# Nanobody swaps against a Psychrobacter glutaredoxin family protein

Target, a glutaredoxin family protein from Psychrobacter: MHNDNSIKTLRNRVVAARPDLGNIENIDQWWLLGTTGCHLCDVATQLLTQFQAVQPITYQYVDIADFDESLMMEFATSIPVLLTKTQRLDYPFSVMDLQQLLAS

Starting nanobody, numbered sequentially along the chain: QVQLQESGGGLVEAGGSLRLSCLGSGLISSLYLMGWFRQAPGKEREFVASIFRASGKTNYADSVKGRFTISRDNAKNTVYLQMSSLKPEDTAVYYCAGPGGAGRAVWGQGTQVTVSS

Structure prediction before any mutation:
Amino acid sequence: MHNDNSIKTLRNRVVAARPDLGNIENIDQWWLLGTTGCHLCDVATQLLTQFQAVQPITYQYVDIADFDESLMMEFATSIPVLLTKTQRLDYPFSVMDLQQLLAS
Amino acid sequence: QVQLQESGGGLVEAGGSLRLSCLGSGLISSLYLMGWFRQAPGKEREFVASIFRASGKTNYADSVKGRFTISRDNAKNTVYLQMSSLKPEDTAVYYCAGPGGAGRAVWGQGTQVTVSS
Repeated sequence: MHNDNSIKTLRNRVVAARPDLGNIENIDQWWLLGTTGCHLCDVATQLLTQFQAVQPITYQYVDIADFDESLMMEFATSIPVLLTKTQRLDYPFSVMDLQQLLAS
Repeated sequence: QVQLQESGGGLVEAGGSLRLSCLGSGLISSLYLMGWFRQAPGKEREFVASIFRASGKTNYADSVKGRFTISRDNAKNTVYLQMSSLKPEDTAVYYCAGPGGAGRAVWGQGTQVTVSS
């Protein structure tokens, strides 16, 4: 059994790589994992920016190039990935998927 | 569709040098990260090195740090692995890899590197 515990562990590894994400202003935000040069990451950023205009969420972009190799490999083929306190959502995702994520 | 093709493998004496190339074709703009892996007979495939397309940031396996250098020529859609101070334990099939979509990697066919003592 490692579903919700897997997300908590994964978030802890991200904070270990990026300690600023553990601060009060960042820990409750949605984290969009991506990297520069990732076209789908640009598409996901545009979607979240549009969603944020009409829904009460905040998000922070997190570049996986800042991770060590072990953590980077968790996401290397999956980005863009949306990571919340309790869930992981790998692209493709839609406005409907974001609405469900917000309600949960 | 992304396709990767390795070249540059061969037989080399211990202490020697070799440069591998990986040419990408197709939808190569999706290749924000490229890497080299290797597999010796009877062993699991292992990570060797990686490079981010935009930043040029690199990662290396501990076993090759200081001996191997990964680099990238974005205009030629090519990634290189410069191998120096080669050892018999570097003998393996070397594979180039990148993101293939839907959480999968795309792999090249592999190129054999054999280091004689």

All structures and binding changes here were predicted by computation, not measured.

## Trial 1: F52M

The binder's CDR2 residue Phe52 rested against Thr35, Ile64, Ala65 and Met72 of the target. Swapping it for methionine scored far below the starting design. No reliable pose emerged, which suggests that this largely nonpolar patch prefers a flat, rigid ring to a flexible chain.

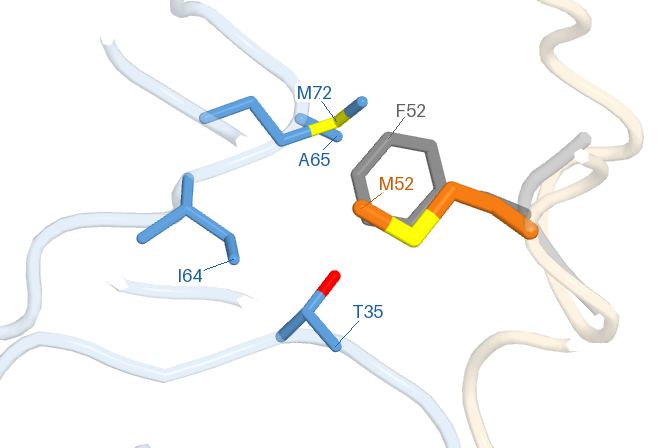
F52M beside target Thr35, Ile64, Ala65 and Met72, with the old side chain gray, the new one orange and the target blue. Here and below, any dashes link polar atoms that lie close in one sampled model; a bond that most other predictions lack is treated as absent in the text.

## Trial 2: Y32H, A54T, G103N

In CDR1, Tyr32 touched the target's Thr35, Cys38 and Ile79 and hydrogen-bonded to its Ala76 backbone. Ala54 in CDR2 met target Thr36, and the backbone of Gly103 in CDR3 hydrogen-bonded to target Thr77. The calculation strongly disfavored the three swaps and gave no dependable pose. Each altered a contact residue, so none can be singled out.

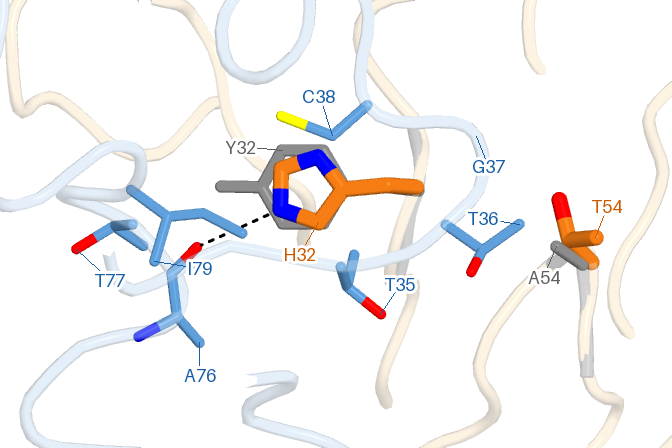
Y32H and A54T with target Thr35, Thr36, Cys38, Ala76 and Ile79.

## Trial 3: A54V

Ala54, lying against target Thr36, became valine. Computed binding went up, making this the best design so far. Val54 kept the contact, and neighboring Arg53 gained a hydrogen bond to the target's Gly37 backbone. The branched side chain may have fitted Thr36 more snugly and settled the loop.

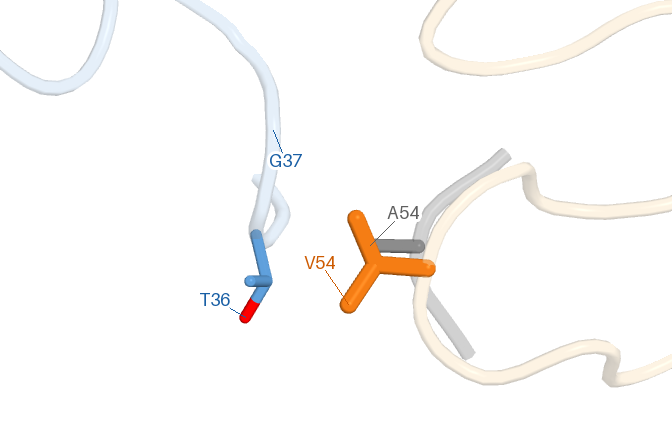
A54V with target Thr36 and Gly37.

## Trial 4: R53T, G103F

These swaps replaced Arg53, bonded to the target's Gly37 backbone, and Gly103, bonded to its Thr77. The variant underperformed heavily in silico. Thr53 made no lasting contact, while Phe103 reached target Leu40, Ser78, Ile79, Pro80 and Tyr91. That extra packing apparently could not make up for the hydrogen bonds lost at both positions.

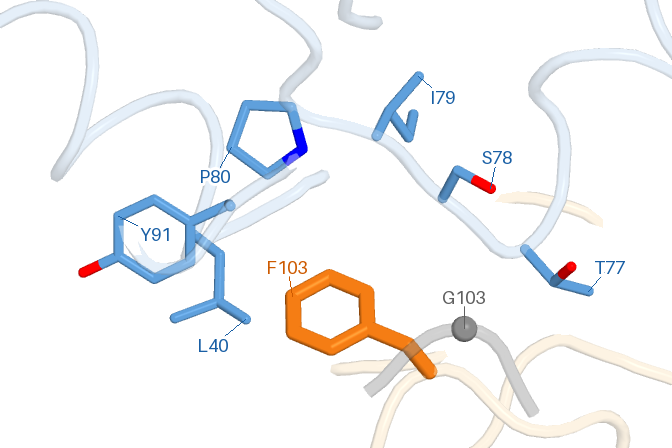
G103F with target Leu40, Thr77, Ser78, Ile79, Pro80 and Tyr91.

## Trial 5: R104P

Arg104 in CDR3 only grazed target Thr77. Proline there was predicted to destabilize the complex severely. Pro104 had no stable contact, and Gly103 lost its hydrogen bonds to Thr77. Proline restricts the backbone and probably bent this stretch out of its bonding shape.

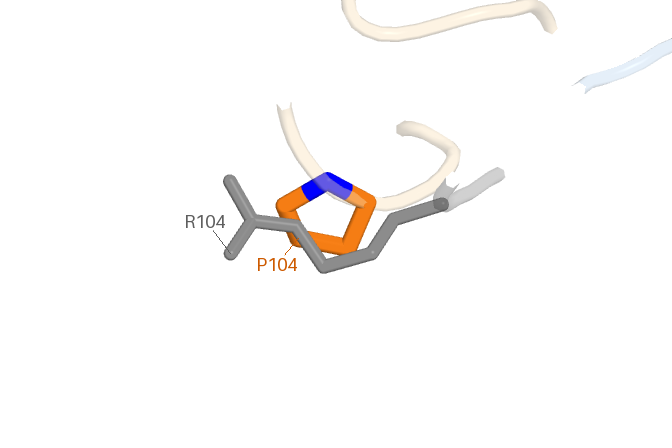
R104P, with no target residue near enough to draw.

## Trial 6: Y32L, L33F, R53G

Tyr32 sat against target Thr35, Cys38 and Ile79 and bonded to Ala76, Leu33 touched Met72, and Arg53 bonded to Gly37. With all three replaced, computed binding fell sharply and the pose was uncertain. Leucine and glycine lack the old side chains' hydrogen-bonding groups, and phenylalanine may have crowded Met72, but these effects cannot be separated.

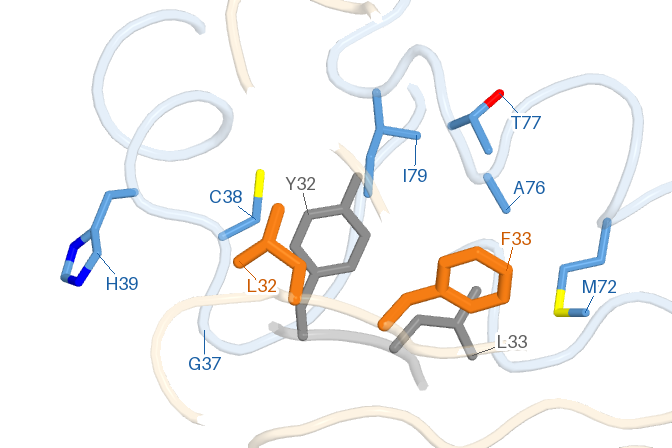
Y32L and L33F with target Cys38, Met72, Ala76 and Ile79.

## Trial 7: G103F, R104M

Gly103 held target Thr77 through its backbone, and Arg104 brushed the same residue. The pair of swaps scored far below the best design so far. Neither new residue held a contact, although framework Phe47 picked up target Met73. Both variants carrying Phe103 lost the Thr77 bonds, hinting that this loop needs glycine's small size or flexibility.

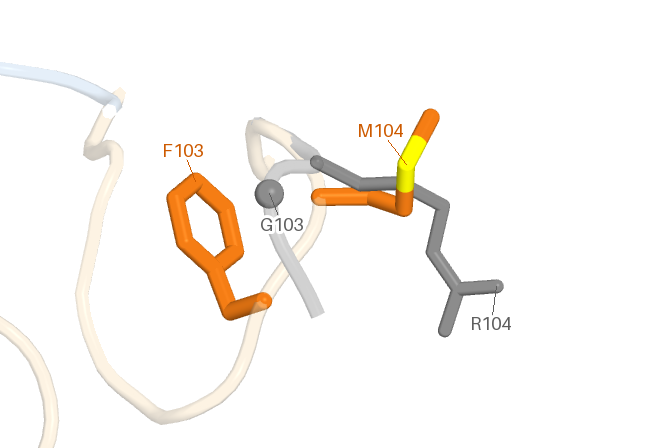
G103F and R104M, with the old binder laid onto the new pose and no target residue near enough to draw.

## Trial 8: F52W, R53Q

Phe52 covered target Thr35, Ile64, Ala65 and Met72, and Arg53 bonded to the Gly37 backbone. The calculation disfavored their replacements by a wide margin. Trp52 reached the same residues, but Gln53 only skimmed Gly37, and the binder's Lys57 came away from Ala65. The larger ring may have displaced CDR2, or the shorter glutamine may have fallen short of the bond.

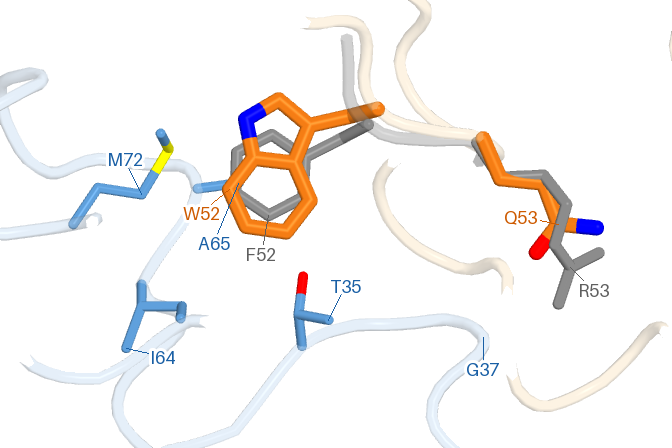
F52W and R53Q with target Thr35, Gly37, Ile64, Ala65 and Met72.

## Trial 9: S50L, A105F

Ser50 in CDR2 scarcely reached target Met72, and Ala105 in CDR3 scarcely reached Thr77. The larger side chains outperformed them in silico, and both were carried forward. Leu50 settled on Met72 and Phe105 on Met73 and Thr77, while the binder's Phe47 and Asn59 gained contact with Met73 and Met72, respectively. Burying the methionines more fully is a plausible reason, though neither swap was tested alone.

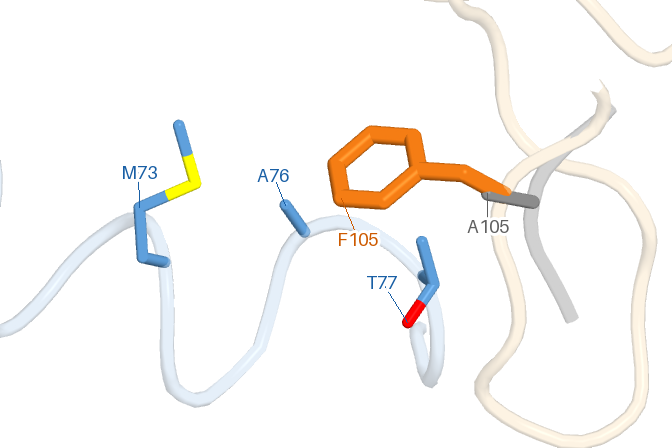
A105F with target Met73, Ala76 and Thr77.

## Trial 10: L50P, K57T, N59D

Leu50 touched target Met72, Lys57 touched Ala65 and formed a salt bridge with Asp66, and Asn59 lay against Glu69 and Met72. Computed binding went down with these swaps. Pro50 and Thr57 kept their packing, but the salt bridge vanished and Asp59 hardly met Glu69. Leu33 also left Ala76, and Gly103 lost its backbone pairing with Thr77. Removing a positive charge and adding a negative one probably suited this acidic stretch poorly.

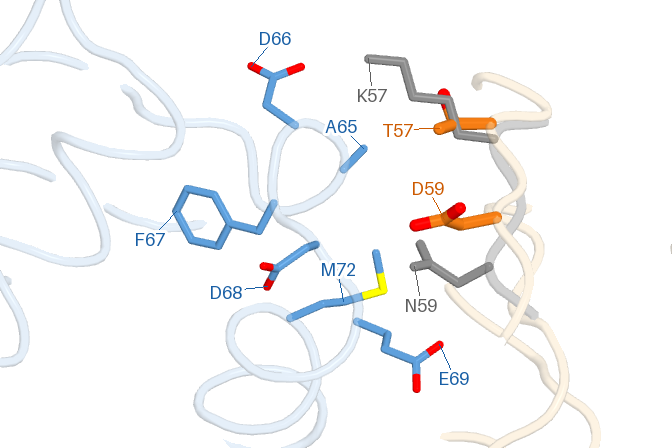
N59D and K57T with target Ala65, Asp66, Glu69 and Met72.

## Trial 11: R104K

Arg104, at the edge of target Thr77, became lysine. The variant scored about level with the best design so far and was not kept. Lys104 made the same glancing contact with the same charge. Gly103 lost its backbone pairing with Thr77, at no evident cost.

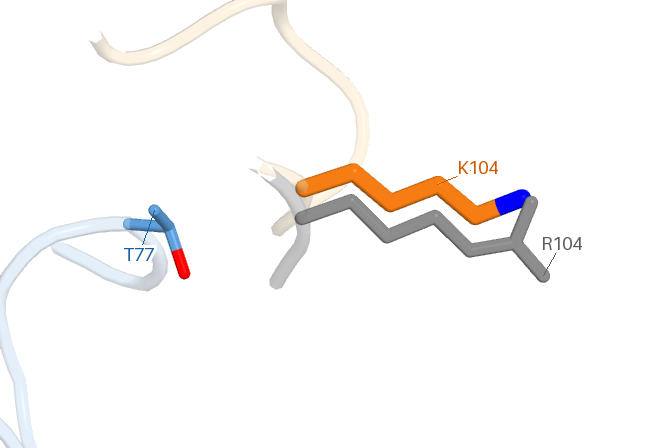
R104K with target Thr77.

## Trial 12: P99L

Pro99 in CDR3 lightly touched target Ala76 and Thr77. Leucine in its place was predicted to destabilize the complex. Leu99 pressed on both residues, but Leu33 lost Ala76 and Gly103 lost a hydrogen bond to Thr77. The added bulk seems to have pushed its neighbors aside.

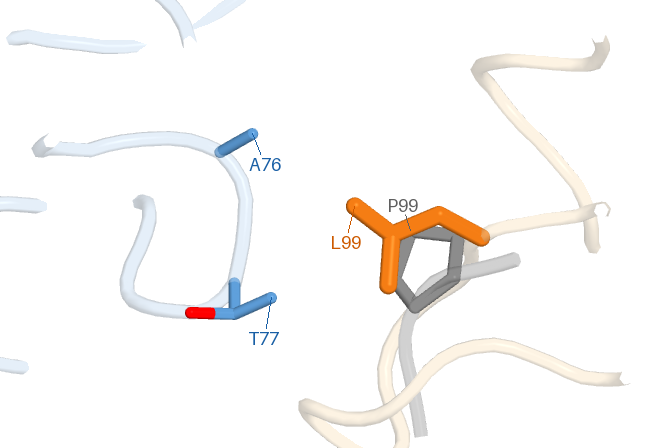
P99L with target Ala76 and Thr77.

## Trial 13: Y32F

This swap removed only the hydroxyl of Tyr32, the residue that bonded to the target's Ala76 backbone and rested on Thr35, Cys38 and Ile79. It underperformed in silico. Phe32 kept the ring contacts but not the bond. Pro99 moved onto Thr77, while Leu33, Phe47 and Asn59 lost Ala76, Met73 and Met72, respectively. The hydroxyl likely helped position the wider interface.

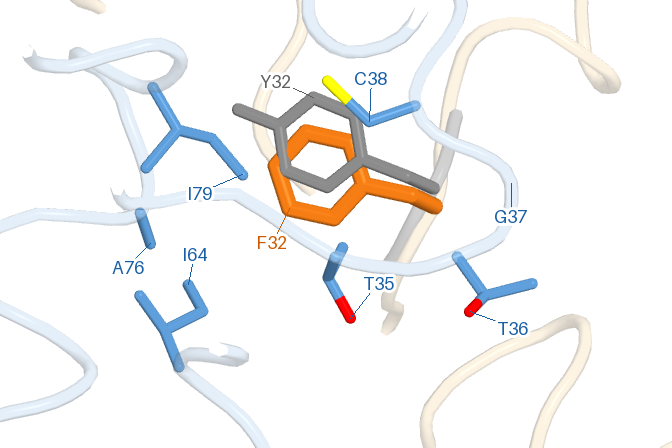
Y32F with target Thr35, Cys38, Ala76 and Ile79.

## Trial 14: L50Y, N59Y

Leu50 contacted target Met72, and Asn59 contacted Glu69 and Met72. Tyrosines at both sites left computed binding about unchanged and were not adopted. Tyr50 spread over Glu69, Met72 and Met73, and Tyr59 touched Asp68, Glu69 and Met72 while bonding to the Ala65 and Phe67 backbones. However, framework Phe37 and Phe47 lost Met73, so the gains and losses may have cancelled.

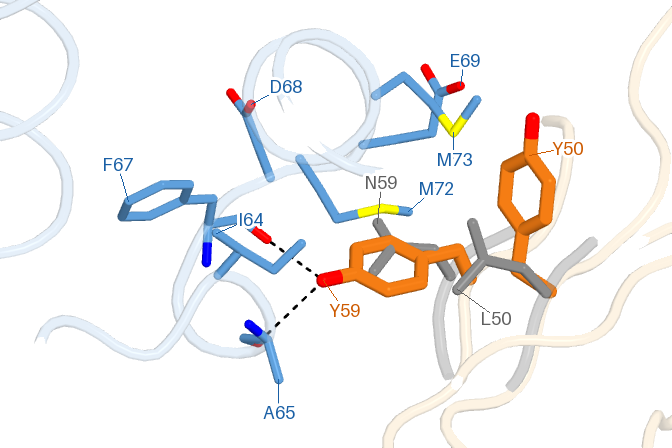
N59Y and L50Y with target Ala65, Phe67, Asp68, Glu69, Met72 and Met73.

## Trial 15: Y32R, L33K

Tyr32 lay on target Thr35, Cys38 and Ile79, and both it and Leu33 engaged Ala76. Making both positively charged sent computed binding far down, with no trustworthy pose. Burying charges against this uncharged surface was probably costly, as was losing the tyrosine.

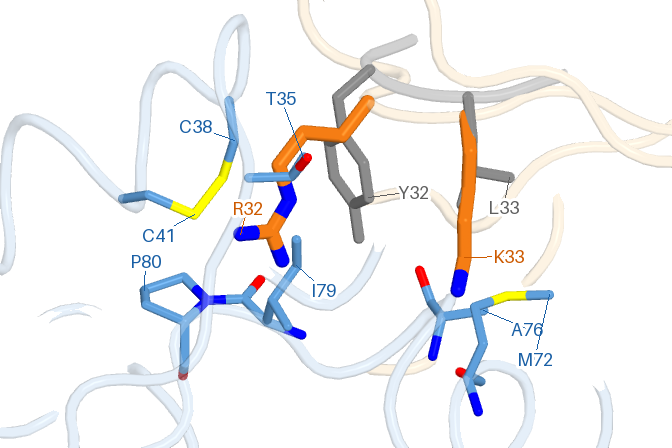
Y32R and L33K laid onto the earlier design's pose, with target Thr35, Cys38, Met72, Ala76 and Ile79.

## Trial 16: S30R, P99A, R104K

Ser30 in CDR1 had no regular target contact, Pro99 brushed Ala76 and Thr77, and Arg104 brushed Thr77. The calculation favored this combination, which became the best design so far. Arg30 just reached target His39, Ala99 sat against Thr77, and Lys104 still grazed it. R104K alone had been neutral, pointing to the other swaps. Alanine may have let CDR3 sit closer, but these modest contacts do not settle the cause.

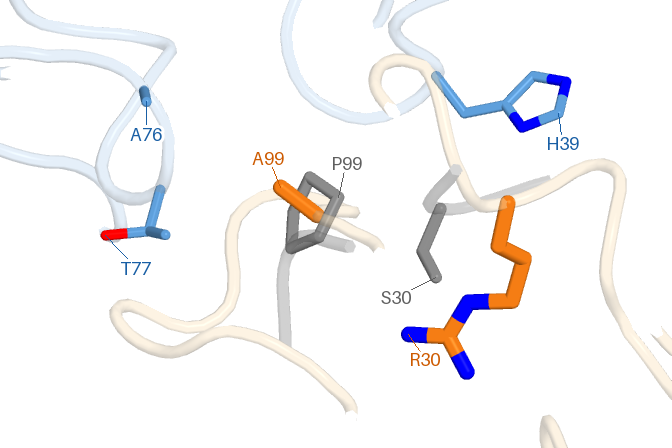
P99A and S30R with target His39, Ala76 and Thr77.

## Trial 17: V54A, K104R, F105P

Val54 touched target Thr36, Lys104 skimmed Thr77, and Phe105 covered Met73 and Thr77. The variant scored below the best design so far. Ala54 and Arg104 kept their contacts, but Pro105 missed Met73 and Gly103 lost a bond to Thr77. The binder's Ala102 newly paired with the Ile79 backbone and touched Tyr91. Undoing A54V and removing the ring could both have contributed.

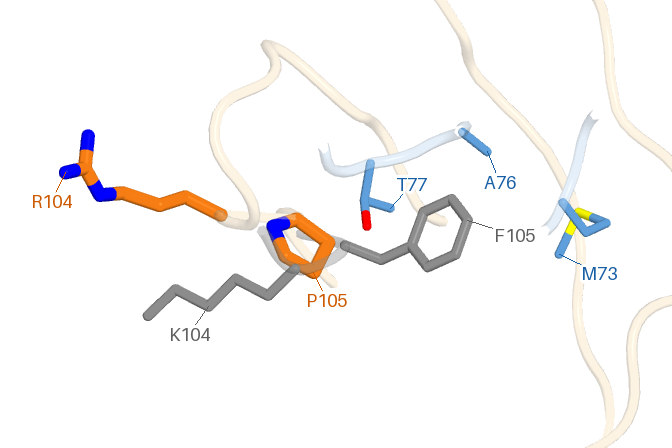
F105P and K104R with target Met73, Ala76 and Thr77.

## Trial 18: K104R

Lys104, in slight contact with target Thr77, went back to arginine. Predicted binding held about steady, so lysine stayed. Arg104 touched Thr77 just as lightly, again suggesting that the two are interchangeable here.

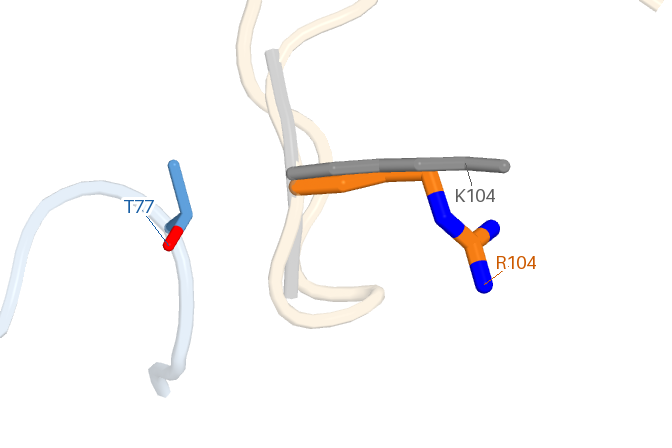
K104R with target Thr77.

## Trial 19: S55M, F105Y

Ser55 in CDR2 barely reached target Ala65, while Phe105 lay on Met73 and Thr77. The swaps performed about the same in silico and were not kept. Met55 found Thr36 and Lys57 bonded to the Phe67 backbone, but Tyr105 lost Met73, Leu50 lost Met72, and Gly103 lost a bond to Thr77. These shifts appear to have balanced out.

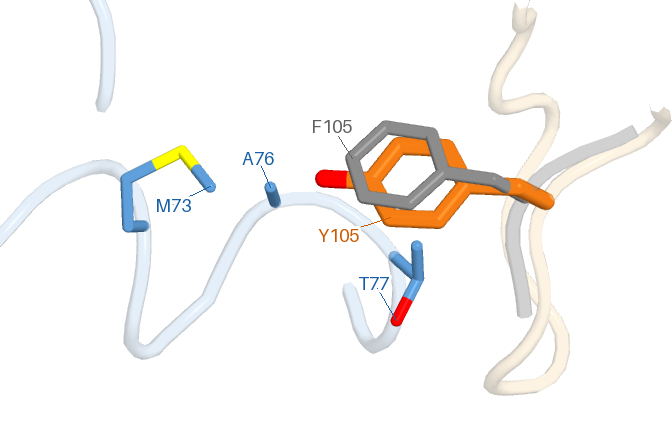
F105Y with target Met73, Ala76 and Thr77.

## The final design and what this target wants

The overall best came from trial 16. It carried S30R, S50L, A54V, P99A, R104K and A105F, scored far above the start and had a confidently predicted interface.

Final sequence: QVQLQESGGGLVEAGGSLRLSCLGSGLISRLYLMGWFRQAPGKEREFVALIFRVSGKTNYADSVKGRFTISRDNAKNTVYLQMSSLKPEDTAVYYCAGAGGAGKFVWGQGTQVTVSS

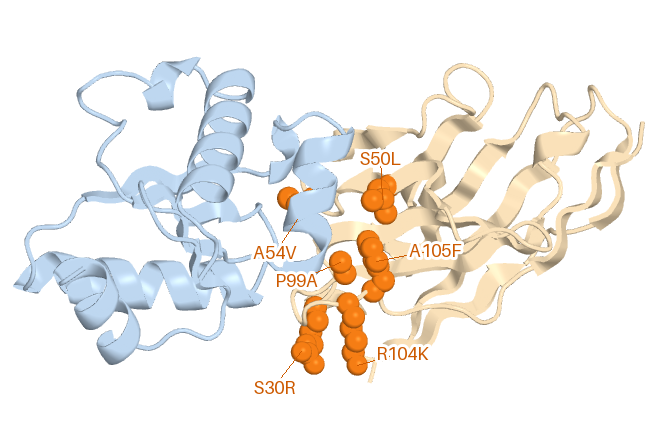
The final complex, with the target pale blue, the binder pale orange and side chains that differ from the start as orange spheres.

The predictions favor two aromatic anchors on the binder: Tyr32, with its ring on target Thr35, Cys38 and Ile79 and its hydroxyl available to the Ala76 backbone, and Phe52, on Thr35, Ile64, Ala65 and Met72. Around them, they favor nonpolar cover: Leu50 on Met72, Phe37 and Phe105 on Met73, Leu33 on Ala76, and Val54 on Thr36.

They also favor keeping Arg53 within reach of the target's Gly37 backbone and Lys57 beside Ala65 and Asp66, although neither was changed alone. Near target Thr77, the preferred CDR3 has a small residue at 99, glycine at 103 and either lysine or arginine at 104.

The calculations argue against charges at binder positions 32 and 33, an acid facing target Glu69, bulk at 99 or 103, and proline at 104. Extra contacts brought no predicted gain when they displaced existing ones.